Scientist: Which surface does the binder cover on our target, the Salinivibrio transcriptional regulator HTH-type FeoC domain-containing protein?

The target sequence is MILQKLKASVTQAGVISAEALAKEYGLTPDGVDAMMETWIKRGTIVRQCPCQDPADIHYRLAHHNEIHCLSMV

The starting 80-residue minibinder is SSEEKRKRLALAILKLALFLAKENPDKEISKDVFKDIMEIVKDEDVSLDQLRRLGKFILRYAKSEEAKEIREEIEEILNQ

A model of the two together, with the target as the first chain:
């Protein structure tokens, strides 16, 4: 499933851009970010550098101190 | 209402994703993408903002005449 593959790619890279993920999976940066919202809303992934251009958005895994307020798991 | 618009858009995206998962002419994108979009839009917690972004994305693949009605419905909602 692409959602799990996106999360796995963030895990492996540490930090990765929407553009890089789009190239890896044959998507667009906007499409990547639209799907990544699922992980961001759950609190497991954090957007870095909330830029105006979707291609410049970067993602990393949330740290322990970032998860407390958003996740009960 | 905003909740009615969210439900209407989610259903329209679901219809298009189902159609594309069955009849995707664009071999550069995996059918799994459309299946995952179906799962995202079924989630009751999906926001209208996420649905609008998914709608814009999935419209790229709604090129066939058979998808015309679904494409036009999504476009109508997105223009509101």
């Amino acid at each position: 499933m692409i959602l799990q593959k996106l999360k796995a790619s963030v895990t492996q890279a540490g930090v990765i851009s929407a553009e890089a993920l789009a190239k890896e999976y044959g998507l667009t940066p906007d499409g990547v970010d639209a799907m990544m919202e699922t992980w961001i809303k759950r609190g497991t992934i954090v957007r870095q550098c909330p830029c105006q251009d979707p291609a410049d958005i970067h993602y990393r895994l949330a740290h322990h101190n970032e998860i407390h307020c958003l996740s009960m798991v | 209402s905003s909740e009615e618009k969210r439900k209407r858009l989610a259903l329209a995206i679901l219809k298009l994703a189902l159609f594309l998962a069955k009849e995707n002419p664009d071999k550069e994108i995996s059918k799994d993408v459309f299946k995952d979009i179906m799962e995202i839009v079924k989630d009751e917690d999906v926001s209208l903002d996420q649905l609008r972004r998914l709608g814009k994305f999935i419209l790229r693949y709604a090129k066939s005449e058979e998808a015309k009605e679904i494409r036009e419905e999504i476009e109508e909602i997105l223009n509101q």

Colleague: A mostly helical patch. The binder's second helix lies against the target's N-terminus, Leu27 and Met35, and its third follows the target from Thr28 to Thr38. All structures and outcomes here are computed rather than measured.

Scientist: Each step mutates the parent, the best binder so far. Are p.Val33Met and p.Arg53Leu together harmful or helpful?

Colleague: Very harmful, by prediction. Binder Val33 packs against target Leu27, and binder Arg53 forms a salt bridge with target Asp33, which leucine cannot do. The variant has no reliable placement, so the blame stays unassigned.

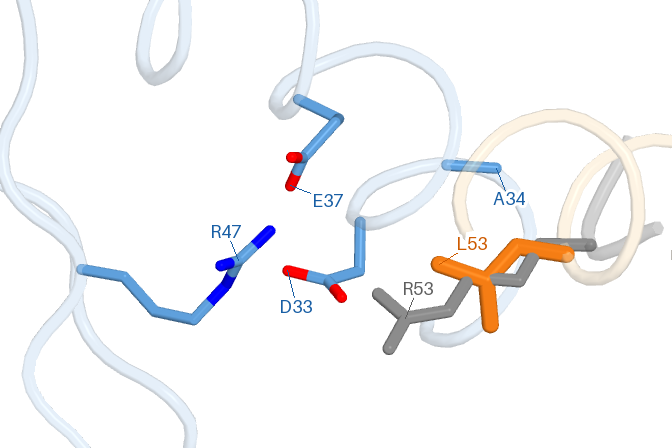
Here p.Arg53Leu appears with target Asp33, Ala34, Glu37 and Arg47, with the old side chain gray, the new orange and the target blue. Throughout, dashed lines are the polar contacts of just the one model drawn; a bond that most other predictions lack is treated as absent in the text.

Scientist: Will the target be bound less tightly after p.Ile40Leu, p.Arg53Ser, p.Leu54Phe and p.Arg60Val?

Colleague: Yes, far less tightly in the model, with no dependable pose. Besides Arg53, these replace the binder's contacts with target Leu3 and Met35 (Ile40), Ala34 (Leu54) and Thr28 (Arg60). Any could matter.

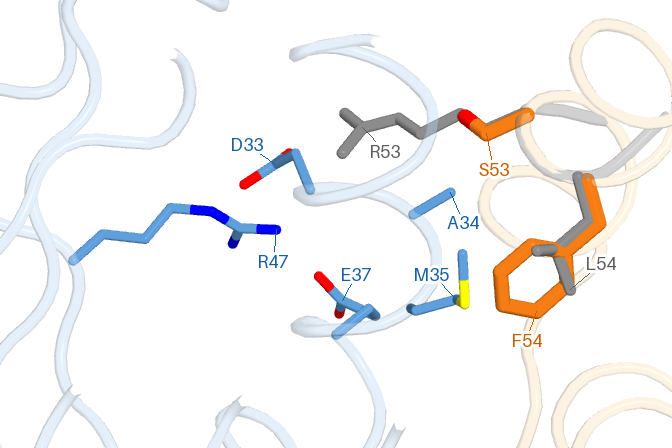
Overlaid on the parent's pose, p.Arg53Ser and p.Leu54Phe appear with target Asp33, Ala34 and Met35.

Scientist: Gain, loss or no change from p.Glu39Met?

Colleague: A predicted gain. This second-helix glutamate has no steady target contact, whereas methionine packs against target Met1, plausibly extending the hydrophobic interface. This becomes the parent.

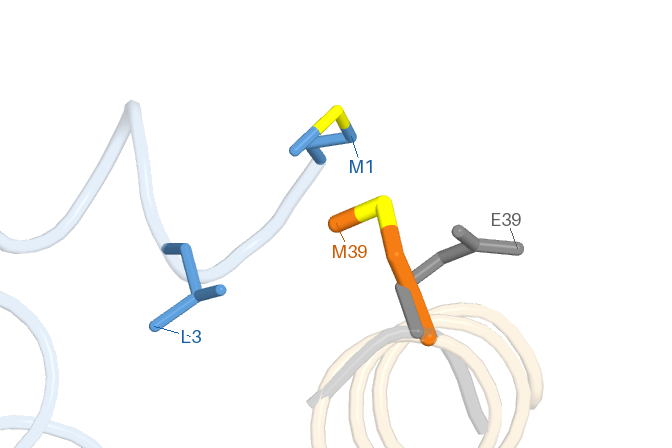
The p.Glu39Met site is shown with target Met1 and Leu3.

Scientist: What is the impact of p.Gln50His with p.Phe57Ile?

Colleague: Computed binding strength falls sharply. Histidine keeps glutamine's hydrogen bond to the target's Ala34 backbone but loses the one to Thr38. Isoleucine still meets target Gly31, while binder Leu54 leaves target Ala34. New salt bridges elsewhere apparently cannot compensate.

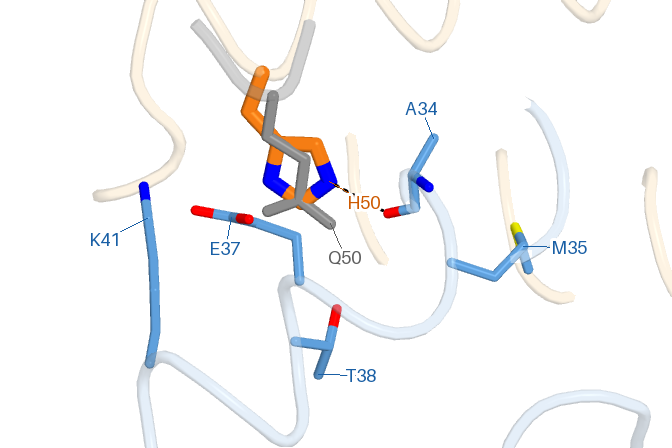
The p.Gln50His site is shown with target Ala34, Glu37 and Thr38.

Scientist: Does p.Gln50Arg represent an improvement?

Colleague: No, a large predicted regression. Arginine retains glutamine's contacts and adds a hydrogen bond to the target's Met35 backbone, so the contacts don't explain it.

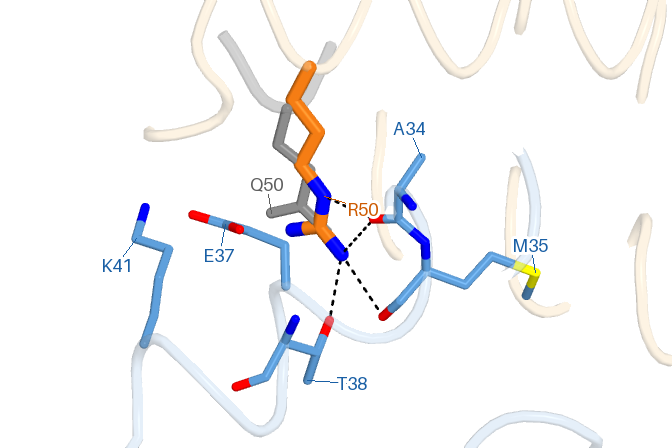
Here p.Gln50Arg appears with target Ala34, Met35 and Thr38.

Scientist: Is combining p.Gln50Asn, p.Arg53Lys, p.Phe57Tyr and p.Arg60Val harmful or helpful?

Colleague: Predicted to be very harmful, leaving the pose uncertain. All sit on the third helix. Shorter asparagine might miss target Thr38, and lysine might not reproduce Arg53's salt bridges to target Asp33 and Glu37, but neither idea is tested separately.

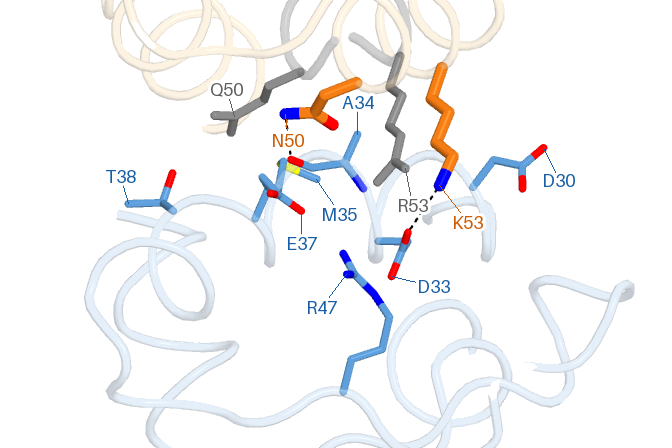
Both p.Gln50Asn and p.Arg53Lys appear with target Asp33, Glu37 and Thr38.

Scientist: Will binding be looser after p.Leu18Arg, p.Asp26Gly, p.Lys31Tyr and p.Asp32Glu?

Colleague: No, it is predicted to be tighter. Binder Asp32 only grazes target Ile2, while the longer glutamate forms a salt bridge with target Lys5. Binder Arg60 also pairs with target Asp30. The other mutated positions make no steady target contact before or after. Glu32 is a plausible but unproven cause, and all four mutations carry forward.

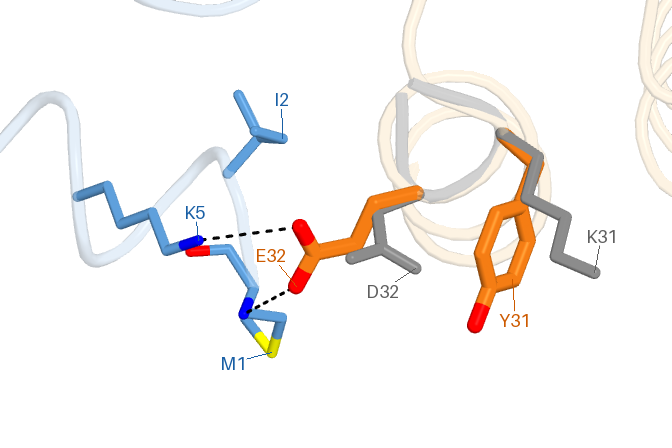
Here p.Asp32Glu and p.Lys31Tyr appear with target Met1, Ile2 and Lys5.

Scientist: Gain, loss or no change from p.Ile40Glu with p.Leu54Tyr?

Colleague: A large predicted loss, with no trustworthy pose. A charge replaces the isoleucine against hydrophobic target Leu3 and Met35, and a bulky ring replaces the leucine against target Ala34. Either could disrupt packing.

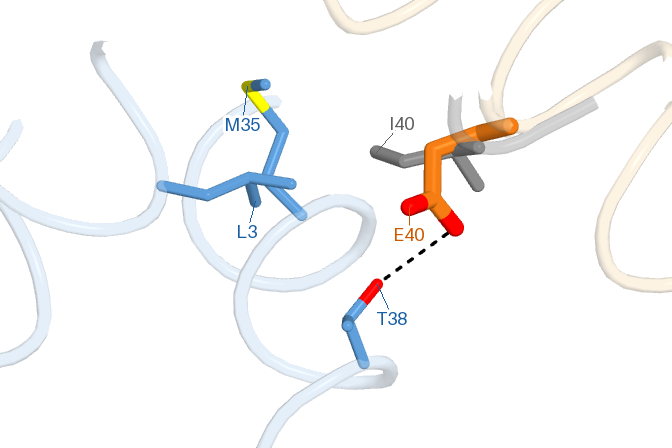
The p.Ile40Glu site is shown with target Leu3, Met35 and Thr38.

Scientist: How does p.Val33Ala affect binding strength?

Colleague: It decreases in the prediction. Valine packs against target Ile2 and Leu27, which alanine only brushes. Binder Ile29 picks up target Ile2 and Tyr25, but the smaller side chain probably leaves a gap.

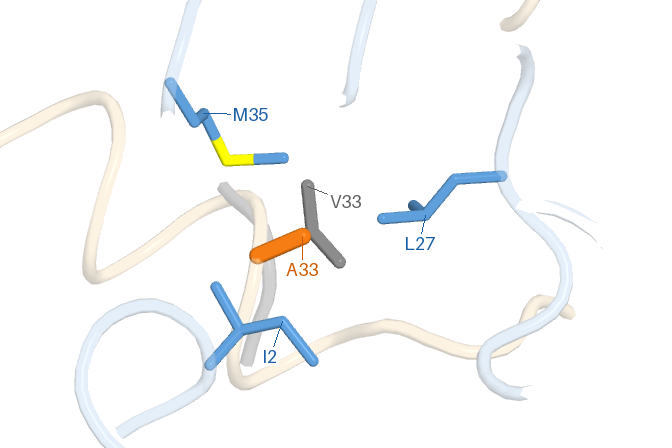
Here p.Val33Ala appears with target Ile2, Leu27 and Met35.

Scientist: Is p.Gln50Arg an improvement on the present parent?

Colleague: No, a large computed regression. Arginine again adds the bond to target Met35, while the backbone of binder Asp45 loses its hydrogen bond to target Lys41. That loss is absent from the earlier arginine variant, so it cannot explain both results.

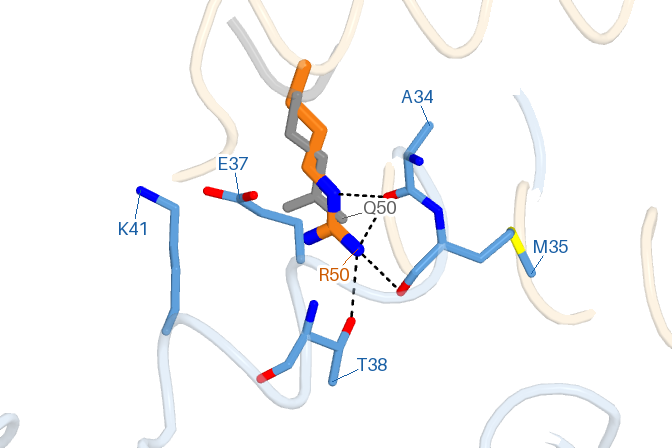
The p.Gln50Arg site is shown with target Met35, Thr38 and Lys41.

Scientist: Is p.Asp36Phe harmful or helpful?

Colleague: Very harmful in the model, which finds no convincing pose. This second-helix aspartate hydrogen-bonds to the backbone of target Ile2 and Leu3. A carboxylate suits the exposed backbone amides at the start of a helix, whereas phenylalanine cannot accept those bonds and may crowd the site.

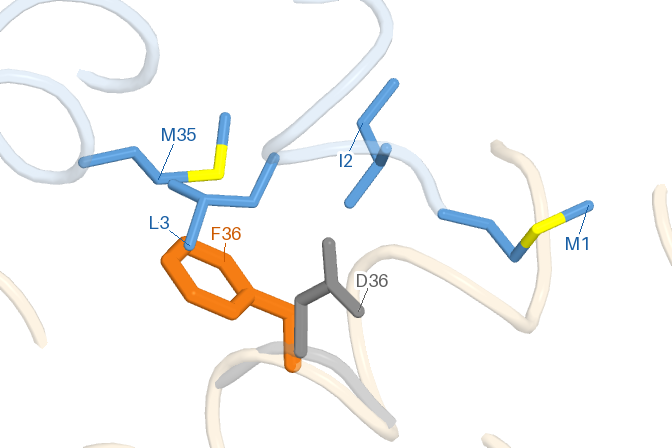
Here p.Asp36Phe appears with target Met1, Ile2 and Leu3.

Scientist: Will the target be held less tightly after p.Val33Ala with p.Arg60Ser?

Colleague: Yes, much less tightly, by prediction. Alanine loses target Leu27 and scarcely reaches Ile2. Serine gives up arginine's hydrogen bond to target Thr28 and salt bridge to Asp30. The drop exceeds that from alanine alone on this parent, suggesting Arg60 contributes.

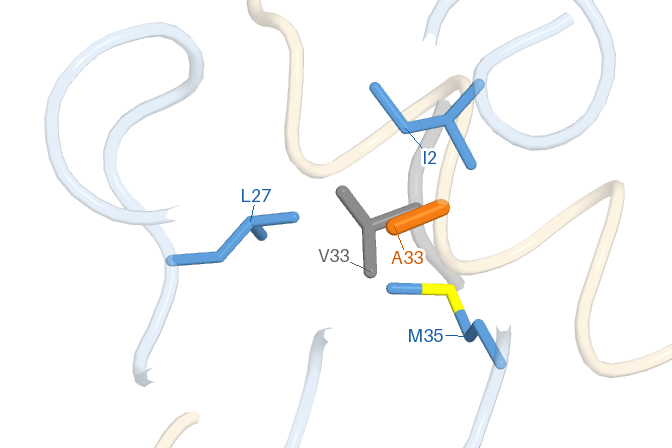
The p.Val33Ala site is shown with target Ile2, Leu27 and Met35.

Scientist: Gain, loss or no change from p.Lys56Arg?

Colleague: Essentially no predicted change. Neither side chain at this third-helix position steadily contacts the target, and the charge is conserved. The parent stays.

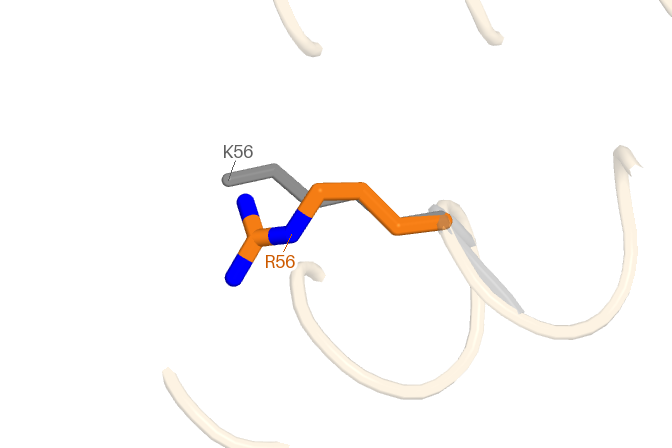
The p.Lys56Arg site is shown, with no target residue near enough to draw.

Scientist: What do p.Gln50Arg and p.Tyr61Leu together do to binding strength?

Colleague: Predicted strength increases, and both carry forward. Arg50 bonds to target Ala34, Met35 and Thr38 as before. Leu61 brushes target Leu27, where tyrosine has no steady contact. Binder Ile29 and Glu32 gain packing, although Met39 leaves target Met1, and salt bridges to target Glu37 and from binder Arg60 disappear. Since arginine alone fares badly, Leu61 may change how the helices settle, but it is never tested alone.

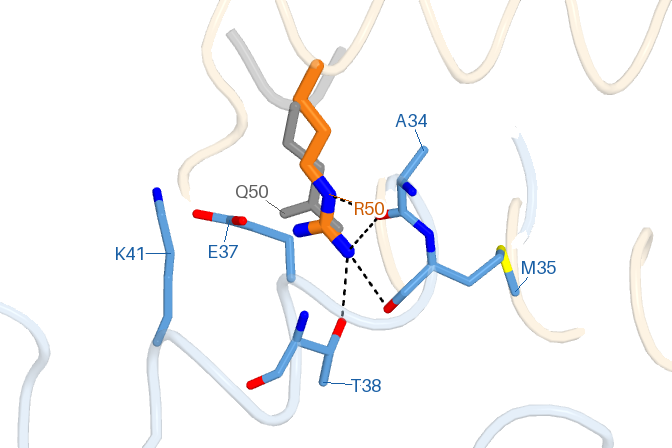
Here p.Gln50Arg appears with target Ala34, Met35, Glu37 and Thr38.

Scientist: Does p.Val33Ala with p.Lys56Arg improve binding?

Colleague: No, the model shows a large regression. Arg56 now forms a salt bridge with target Asp30, but binder positions 29 and 33 both lose target Leu27. The new charge pair seemingly cannot replace that packing.

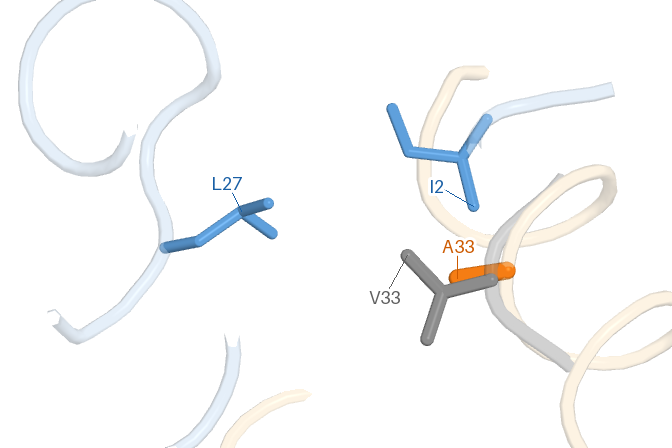
The p.Val33Ala site is shown with target Ile2 and Leu27.

Scientist: Is p.Val33Ala alone harmful or helpful on this parent?

Colleague: Very harmful, by prediction. Alanine loses valine's packing on target Ile2 and Leu27, and hydrogen bonds from binder Glu32 to target Ile2 and binder Glu44 to target Thr38 vanish. Valine may help seat its neighbours too.

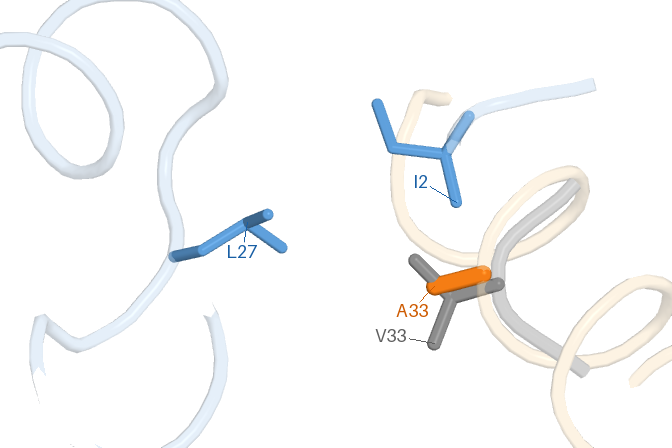
Here p.Val33Ala appears beside target Ile2 and Leu27.

Scientist: Will binding loosen after p.Glu32Tyr, p.Met39Gln, p.Arg53Glu and p.Leu54Phe?

Colleague: Yes, greatly in the prediction, and no pose is credible. Tyrosine cannot keep the salt bridge to target Lys5, and glutamate at binder position 53 would face acidic target Asp30 and Asp33. Repulsion is plausible, but inseparable from the other changes.

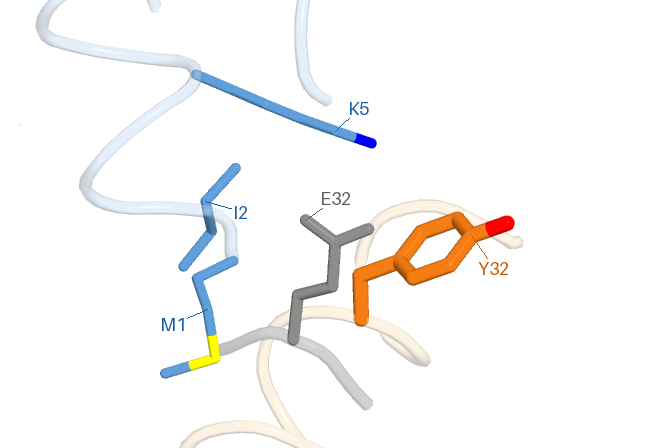
The p.Glu32Tyr site is shown with target Met1, Ile2 and Lys5.

Scientist: Which design comes out best overall?

Colleague: The one carrying p.Leu18Arg, p.Asp26Gly, p.Lys31Tyr, p.Asp32Glu, p.Glu39Met, p.Gln50Arg and p.Tyr61Leu. It is predicted to bind far better than the start, with a confidently modelled interface.

Its sequence is SSEEKRKRLALAILKLARFLAKENPGKEISYEVFKDIMMIVKDEDVSLDRLRRLGKFILRLAKSEEAKEIREEIEEILNQ

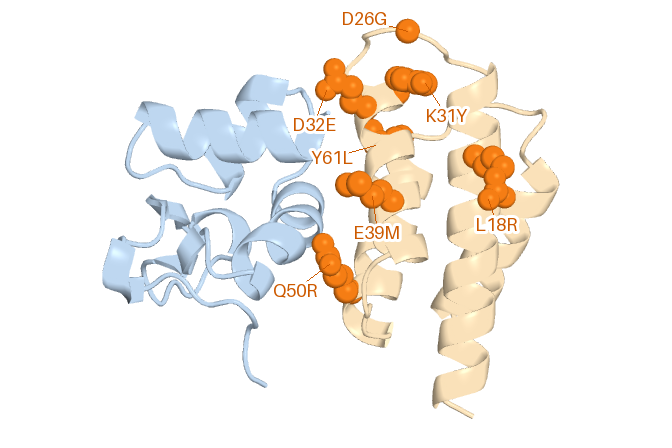
The final complex shows the target in pale blue, the binder in pale orange and side chains differing from the start as orange spheres.

Scientist: So what does this target want from a binder?

Colleague: On the binder's second helix, the predictions favor hydrophobic Ile29, Val33 and Ile40 against target Ile2, Leu3, Leu27 and Met35, with Asp36 bonding to the target's N-terminal backbone and Glu32 reaching target Lys5. Methionine helps at binder position 39 when introduced, though its contact later fades.

On the third helix, they favor Arg53 facing target Asp30 and Asp33, Arg60 beside target Thr28, and Leu54 and Phe57 over target Ala34 and Gly31, although those four positions are only changed alongside others. Binder position 50 suits a long hydrogen-bonding side chain reaching target Thr38: glutamine, or arginine when accompanied by Leu61.

They most clearly disfavor shrinking binder Val33 to alanine, replacing Asp36 with phenylalanine, and introducing Arg50 on its own. Less certainly, they argue against charge at binder position 40, aromatic bulk at 54 and losing arginine at 53.